# Side-chain swaps in a minibinder against an mRNA interferase

The target is an mRNA interferase from Bacillota.

Target sequence: MTDKEVNIMSEIRRGDIWMVDFGVPEDENDHKLHGIRPVVIVSNDSANRHSTVFHAVPLTSKIHKKTYLPTHIFISSFKAVGLRTNSIAQCEQLCDVKDTDLIEKIGKVSKNQLRQITKGMQIQLGMSTKHNNPIA

Starting minibinder: SNLTPAERADRLAERQQLIDYIGILEYHRGVAKYRKANSGSSDDRALQQAIVELIELNIQLVKDFLAVVEALLA

In silico complex, binder last:
Amino acid sequence: MTDKEVNIMSEIRRGDIWMVDFGVPEDENDHKLHGIRPVVIVSNDSANRHSTVFHAVPLTSKIHKKTYLPTHIFISSFKAVGLRTNSIAQCEQLCDVKDTDLIEKIGKVSKNQLRQITKGMQIQLGMSTKHNNPIA
Amino acid sequence: SNLTPAERADRLAERQQLIDYIGILEYHRGVAKYRKANSGSSDDRALQQAIVELIELNIQLVKDFLAVVEALLA
Repeated sequence: MTDKEVNIMSEIRRGDIWMVDFGVPEDENDHKLHGIRPVVIVSNDSANRHSTVFHAVPLTSKIHKKTYLPTHIFISSFKAVGLRTNSIAQCEQLCDVKDTDLIEKIGKVSKNQLRQITKGMQIQLGMSTKHNNPIA
Repeated sequence: SNLTPAERADRLAERQQLIDYIGILEYHRGVAKYRKANSGSSDDRALQQAIVELIELNIQLVKDFLAVVEALLA
């Protein structure tokens, strides 16, 4: 990886919202992520500067009582610059994304929202939330 | 600063969505509190407490934004 490639990747920061190309569904029963969807980058910035693979939490605008999970974090379109509609960060759908799948940065979540997303991920992964580190 | 008719319609729909979501959060906070009170497992009680705390923070986020939307509609 050249110095230019490392510098370009330093633009991808934790808390940024990116549009990502998850590809075309294989069939009608493919309920996993597909298409072009917004995500919040959640991998730490040291990793982000040195990797072509990032970790992200996808956003959905579909808010429904029957689909609620305790790992869902509300993201206001007013407070998260770049979103067109209010969204839910689905921490249980934490996934990897490659730099080549990142299309466009459209905004970022607030520091408080990122702290909430971190707690949602900790709950999903069975981690204790009692020793949360301050958000860097 | 003044809303167009389309912008006002969007804010009213958003207001209703936020009110509905607060209701969903409040319901699930109750479920988590009930599960904590009725669990014999200390690990599960800790999990349910973490869920309650996250829901309470999420409620505050939604209420704060609801206040902004209501101010825009005023």

All the structures and outcomes here are computed predictions, and none has been confirmed by experiment.

Step 1. With H28Q, L54M and V62E, the predicted affinity of the binder for the target falls sharply. In the starting design, our first reference, H28 on the binder's first helix rests against the target's Y68. On the second helix, L54 nestles among the target's I73, K119 and I123, and V62 meets its F74. The variant cannot be placed reliably, so there are no new contacts to inspect. Putting a charge beside an aromatic ring could be costly, but any of the swaps might be responsible.

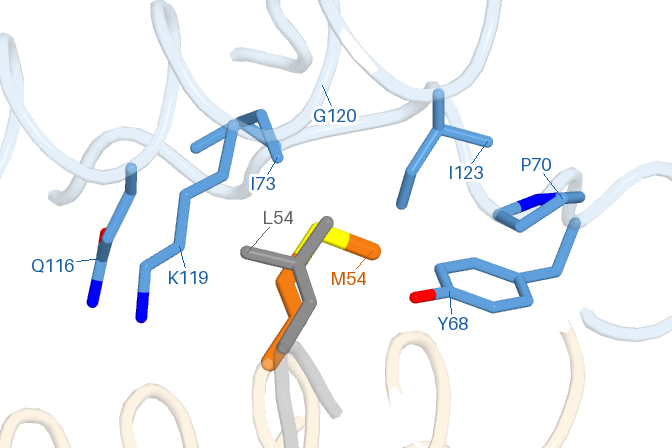
L54M beside the target's I73, K119 and I123, with the old side chain in gray, the new one in orange and target residues in blue. The close-ups each come from a single predicted structure, whose polar contacts are dashed; the text follows the consensus of the predictions, so the two can differ.

Step 2. With L54I and V62M in place, predicted binding falls. Again the model finds no convincing arrangement for the complex. Both swaps keep the side chains hydrophobic, but isoleucine branches closer to the backbone than leucine does, and methionine is longer than valine. Shape may therefore matter as well as greasiness at one or both sites. The starting design remains the reference.

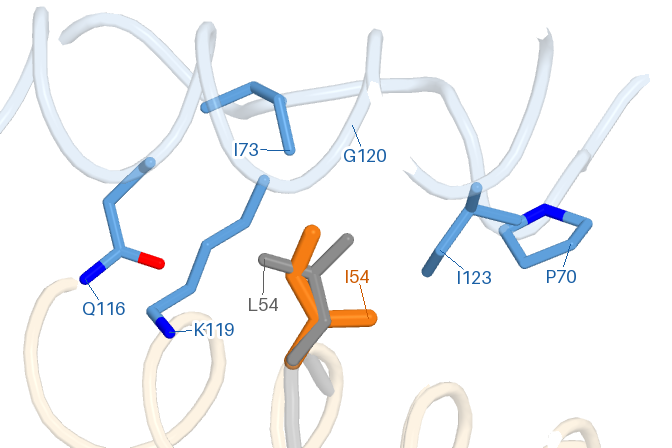
L54I among the target's I73, Q116, K119 and I123.

Step 3. The E14D and L57E variant looks, in the prediction, like a better binder than the reference. On the first helix, E14 hydrogen-bonds to the target's N86, which the shorter aspartate only grazes. On the second, L57 lies against Q116 and K119 of a target helix, and its replacement forms salt bridges with R115 and K119. An acid suits that positively charged patch and is the likelier source of the gain, though the swaps arrive together. Both go into the new reference.

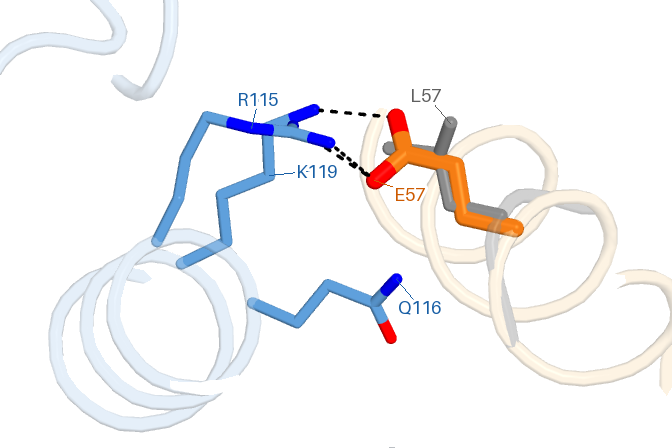
L57E facing the target's R115, Q116 and K119.

Step 4. The modelled interaction between the target and the H28R variant suffers badly. Arginine keeps the histidine's contact with the target's Y68 and adds a hydrogen bond to the backbone of T67 in the same loop. Nearby, however, the binder's I24 comes off the target's K65 and L25 comes off Y68, while on the other helix L61 leaves Q116. Those losses may outweigh the new bond and the packing gained elsewhere. The swap is dropped.

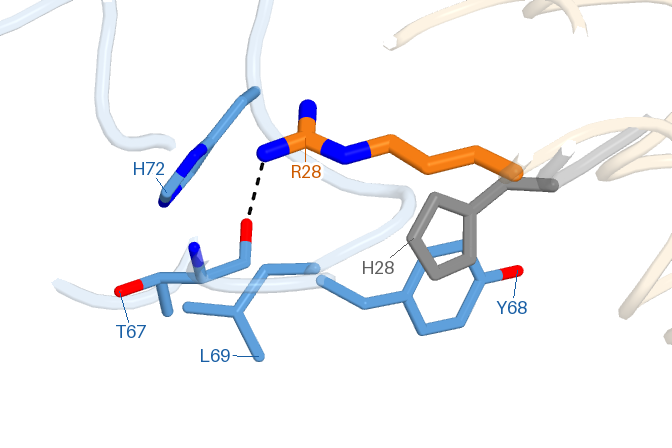
H28R beside the target's T67, Y68, L69 and H72.

Step 5. The predicted binding call for A6E and I24E is a loss. Binder position 6 has no lasting contact with the target as either residue. I24 leans on the target's K65 and Y68, whereas glutamate hardly reaches them, and the neighboring L25 loses Y68 too. No salt bridge to the lysine appears, so the likely cost is hydrophobic packing given up for nothing. The reference stands.

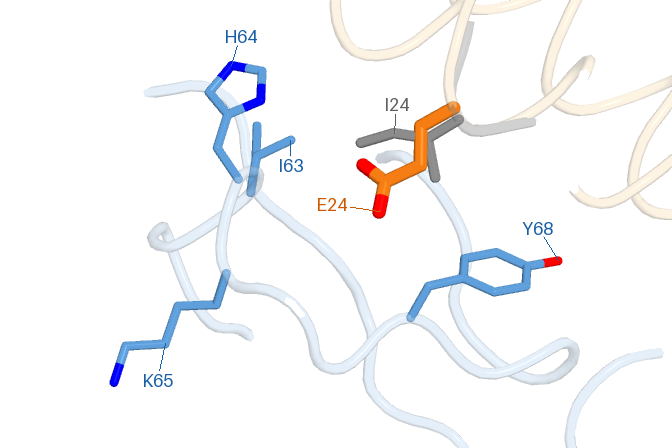
I24E near the target's K65 and Y68.

Step 6. Looking at L47N and L72N, the computed binding verdict is unfavorable. Both sit on the binder's second helix. Position 47 only brushes the target's I123 before and after, but L72 covers the target's F78, and asparagine lets that contact go. Asparagine also forms helices less readily than leucine, which could add to the cost. Neither swap is kept.

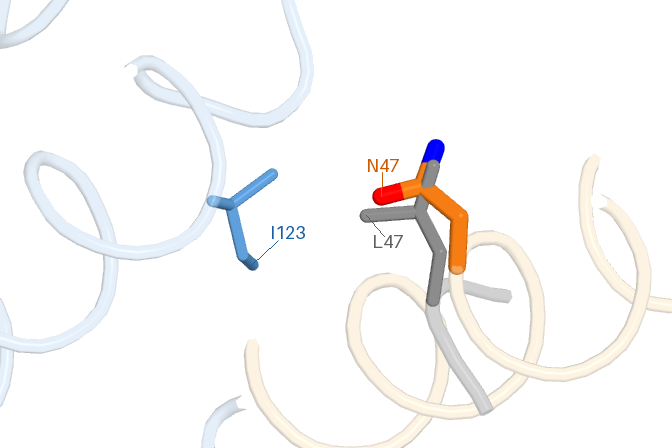
L47N near the target's I123.

Step 7. With L25F and E57Q, the expected affinity for the target drops. The binder's L25 touches the target's Y68, and phenylalanine extends that contact to F74 and I88. Meanwhile, neutral glutamine at 57 gives up the salt bridges to R115 and K119, and the binder's L54, L61 and F65 each shed some packing. The missing charge is a plausible cause, although the larger ring could also be nudging the second helix aside. The reference is unchanged.

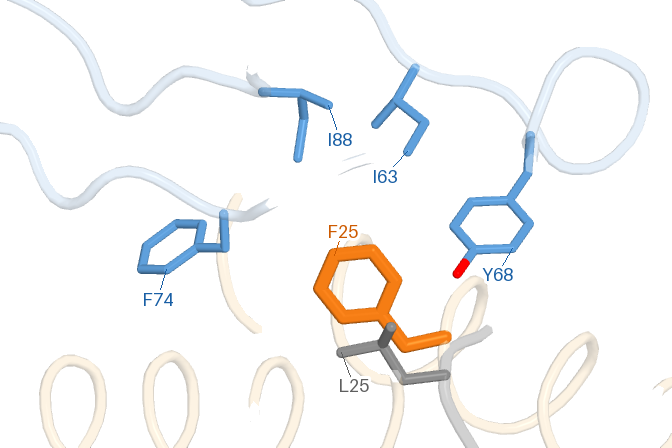
L25F among the target's I63, Y68, F74 and I88.

Step 8. With Q17L, H28T and I51T in place, modelled binding falls steeply. In the reference, the binder's Q17 skims the target's I63 and N86, H28 meets Y68, and I51 sits against P70 and I123. Threonine is smaller than either residue it replaces and offers less surface to those hydrophobic partners. With no trustworthy structure for the variant, that explanation stays a guess, and the swaps are discarded.

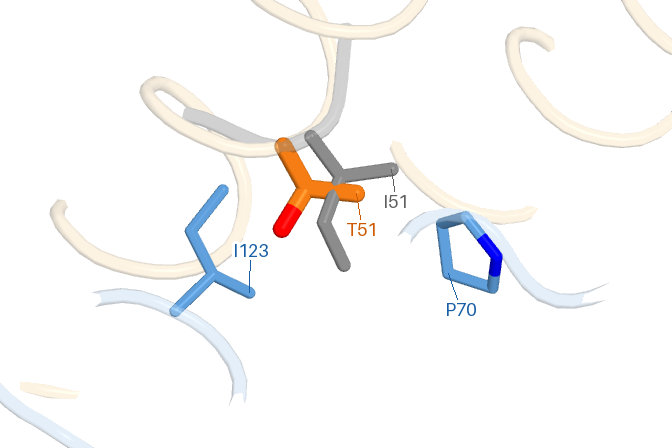
I51T next to the target's P70 and I123.

Step 9. The V62Y variant is predicted to be a much worse binder than the reference. Tyrosine keeps the valine's contact with the target's F74 and hydrogen-bonds to its backbone. But the binder's N58 loses its own bond to that backbone, E57 loses its salt bridge to R115, and L54 slips off Q116. The bulky ring seems to disturb the seating of the second helix, so valine stays.

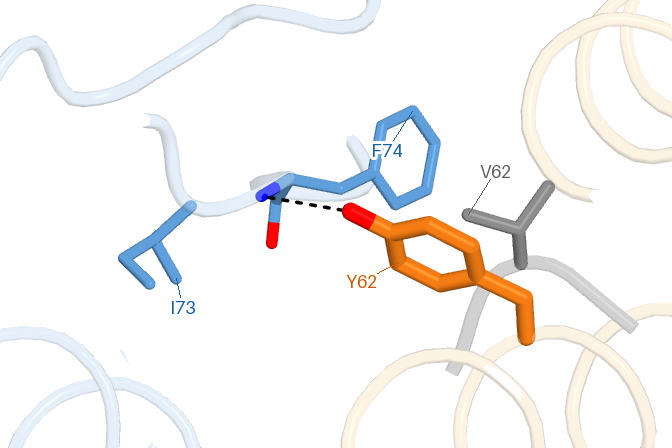
V62Y against the target's I73 and F74.

Step 10. The computed interaction between the target and the I51S and L72F variant suffers. Phenylalanine at binder position 72 lies on the target's F78, just as leucine does. At 51, serine scarcely reaches the target's P70 and I123, which isoleucine covers. Leaving that hydrophobic patch bare is the more obvious cost, and new packing by the binder's Q17 and L47 apparently does not repay it. We keep the reference.

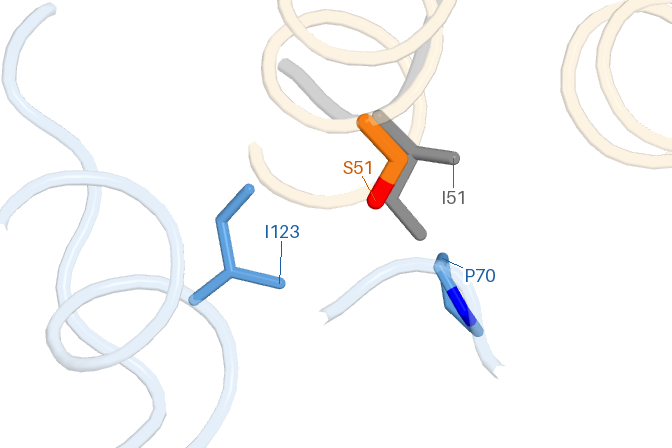
I51S near the target's P70 and I123.

Step 11. The predicted binding call for L61A is a gain. The binder's L61 presses on the target's Q116, while alanine makes only a glancing contact with F74. The binder's L72 also loses the target's F78, so the contacts don't explain the improvement. Perhaps a small, helix-friendly residue fits beside the polar glutamine more easily than leucine does. L61A joins the reference.

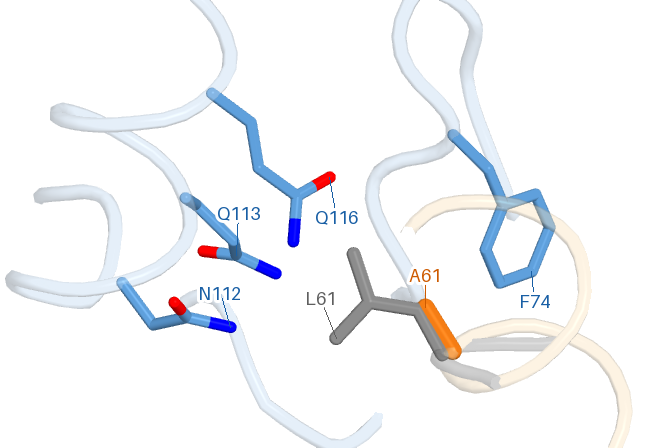
L61A with the target's F74, N112, Q113 and Q116.

Step 12. Looking at L54K, I55D and A61I, the modelled verdict is strongly unfavorable. In the reference, L54 is surrounded by the target's I73, Q116, K119 and I123, while I55 and A61 lightly touch its Y68 and F74, respectively. The variant yields no dependable complex. Lysine would bring a positive charge into a largely hydrophobic site next to the target's K119, but the added acid or the restored bulk at 61 could hurt too. None is carried forward.

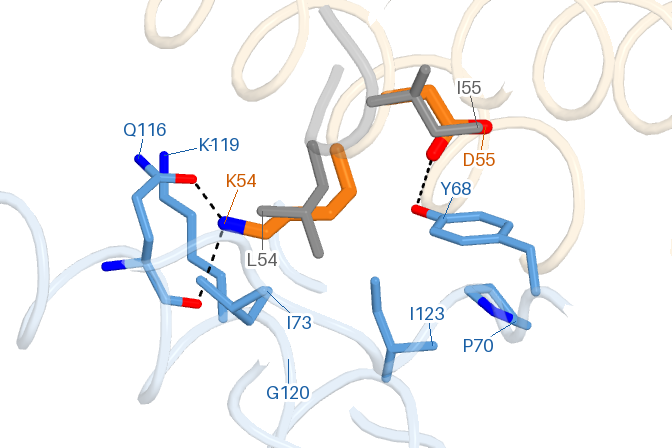
L54K and I55D with the target's Y68, I73, Q116, K119 and I123.

Step 13. With L18K and V68I, the binder's predicted affinity for the target rises. On the first helix, lysine keeps the leucine's contact with the target's F74 and also reaches N86. On the second, isoleucine settles onto the target's F78, which valine only brushes in the reference. The binder's E57 and N58 gain hydrogen bonds to Q116 and the H72 backbone, respectively. Each longer side chain could be helping, and the pair becomes part of the reference.

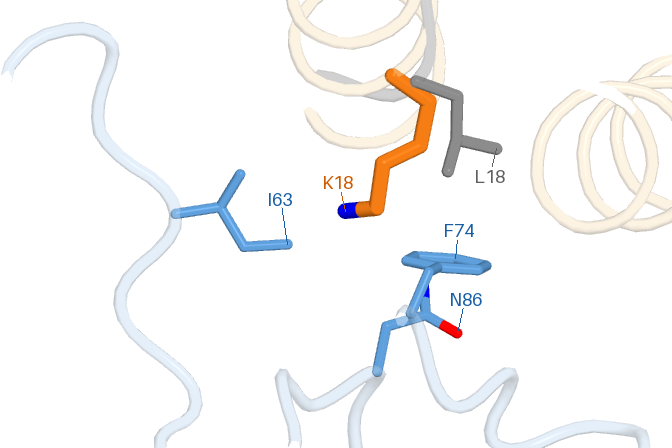
L18K beside the target's I63, F74 and N86.

Step 14. With Q17R, L47M and N58D in place, expected binding drops a long way, and no reliable pose emerges. The binder's Q17 and L47 have only faint contacts in the reference, with the target's I63 and I123. N58, in contrast, hydrogen-bonds to the backbone of H72 and F74 in a target strand. Asparagine can both donate and accept hydrogen bonds, while charged aspartate can only accept, making N58D the main suspect. The reference holds.

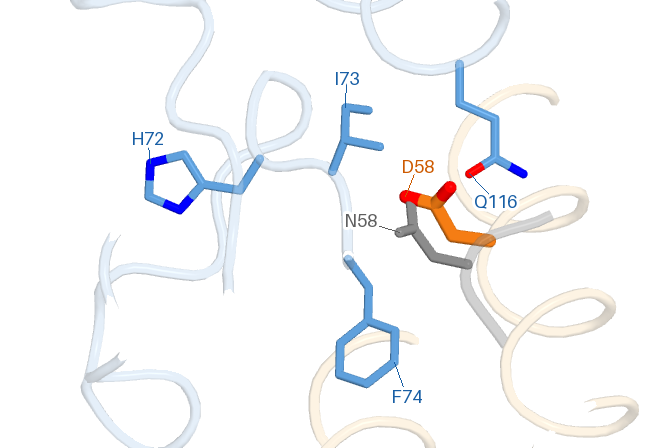
N58D alongside the target's H72, I73, F74 and Q116.

Step 15. The A50W, E57D and F65Q variant looks, by prediction, like a far worse binder than the reference. A50 sits against the target's I123 and T129, whereas tryptophan lies on S128, H131 and N132 instead. Aspartate at 57 keeps the salt bridges to R115 and K119. Glutamine at 65 trades the phenylalanine's contacts with the target's F74, F78 and N86 for S76, and the binder's N58 loses its bond to H72. The lost aromatic packing may be to blame, but no swap is isolated and none is kept.

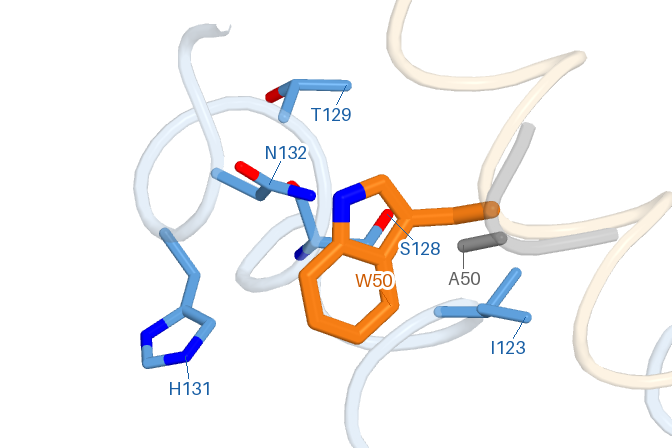
A50W with the target's I123, S128, T129, H131 and N132.

Step 16. The predicted interaction between the target and the Q17V and N58I variant suffers greatly. The binder's Q17 has little hold on the target's I63 to lose, but isoleucine at 58 cannot make the side-chain hydrogen bonds to the H72 and F74 backbone. The model cannot settle on a complex. As in step 14, this points toward N58, with the caution that Q17 changes both times. The reference stays.

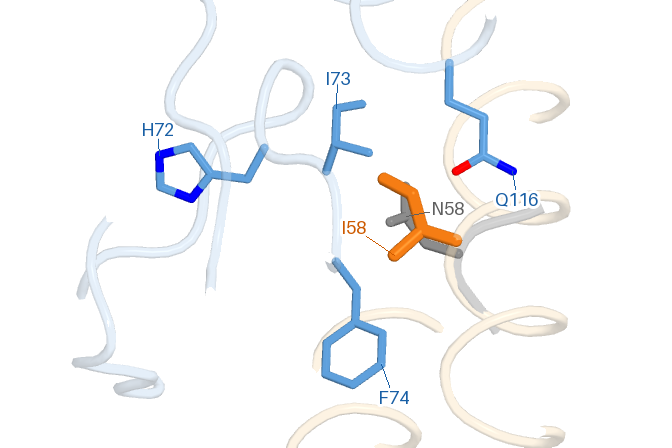
N58I, with the variant laid onto the earlier design's pose, beside the target's H72, I73, F74 and Q116.

Step 17. The computed binding call for D14E is essentially no change. Either acid at this first-helix position just grazes the target's N86, so side-chain length seems to matter little here. That also supports L57E as the useful swap in step 3. The reference keeps D14.

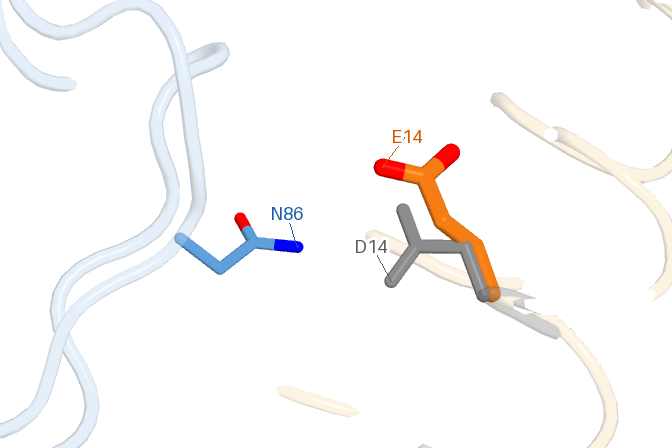
D14E near the target's N86.

Step 18. Looking at E57L, F65V and V69D, the predicted verdict is unfavorable. Leucine at 57 still touches the target's Q116 but gives up the hydrogen bond to it and the salt bridges to R115 and K119. Valine at 65 keeps the target's F74 and F78 but loses N86, and aspartate at 69 drops a light contact with F78. The lost charge pairing echoes step 7, though all the swaps may contribute. They are set aside.

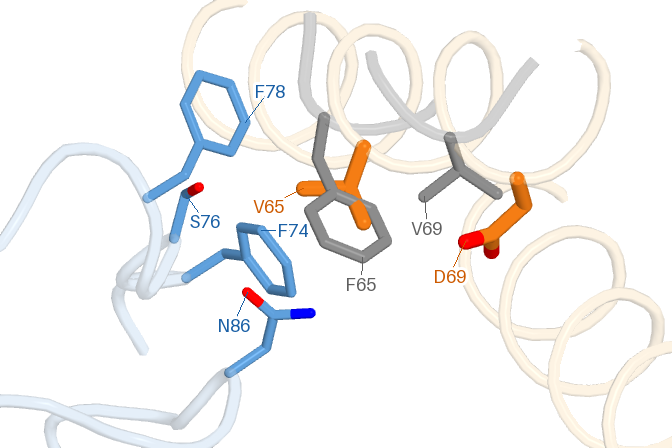
F65V and V69D with the target's F74, S76, F78 and N86.

Step 19. With K18A, H28R and I51L, the modelled affinity for the target rises. Alanine at 18 gives up the target's F74 and N86, and leucine at 51 keeps the isoleucine's partners, P70 and I123. Histidine at 28 touches only the target's Y68, but arginine lies along Y68, L69 and P70 and hydrogen-bonds to the backbone of T67, L69 and H72. The binder's R11 gains the target's F78 and D14 bonds to N86, while I24 and L25 leave Y68. Since H28R alone fared badly in step 4, its value appears to depend on the accompanying swaps or those adopted in between. All three are kept.

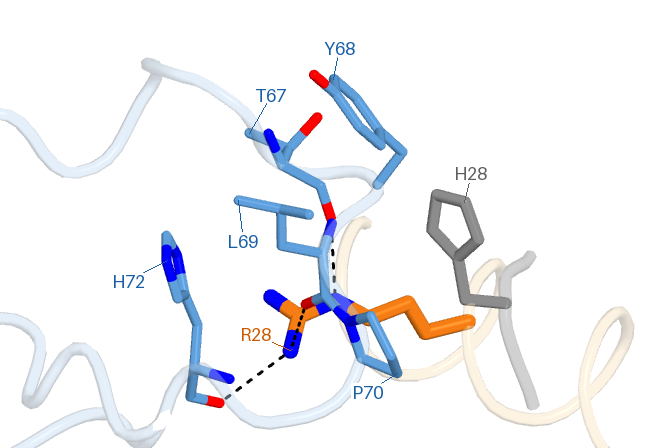
H28R with the target's T67, Y68, L69, P70 and H72.

The step 19 variant is the best design overall, with a confidently modelled interface and far better predicted binding than the start. It carries E14D, L18A, H28R, I51L, L57E, L61A and V68I.

Final minibinder: SNLTPAERADRLADRQQAIDYIGILEYRRGVAKYRKANSGSSDDRALQQALVELIEENIQAVKDFLAIVEALLA

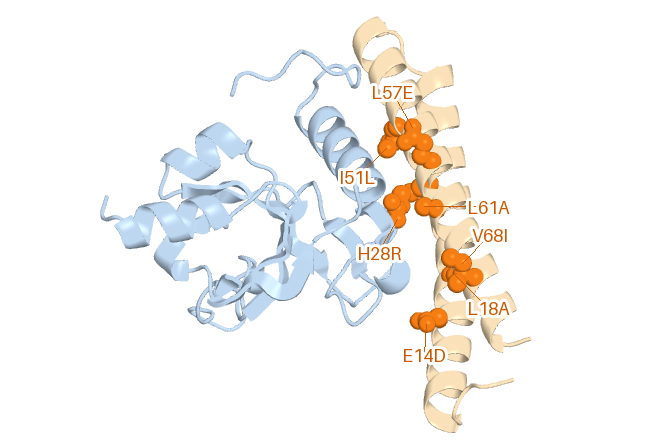
The whole final complex, with the target in pale blue, the binder in pale orange and side chains that differ from the start as orange spheres.

So what does this target want? The predictions favor a second helix that matches each patch it crosses: leucine or isoleucine at 51 against the target's P70 and I123, leucine at 54 between I73 and I123, glutamate at 57 for R115 and K119, and asparagine at 58 for the strand backbone at F74. Further along, they favor small residues at 61 and 62, followed by F65, I68, V69 and L72 as a hydrophobic cover for the target's F78.

On the first helix, the favored design lays Y21, which is never varied, on the target's I63, F74 and I88, with polar residues at 14 and 17 near N86. Arginine at 28 can grip the backbone of the target's T67 to H72 stretch, but is favored only in the company of other swaps.

The predictions argue against bulk at 62, losing the charge at 57, replacing L54 or N58, and putting polar residues at 24, 51, 65 or 72. Of these warnings, only the one against tyrosine at 62 rests on a swap tested alone.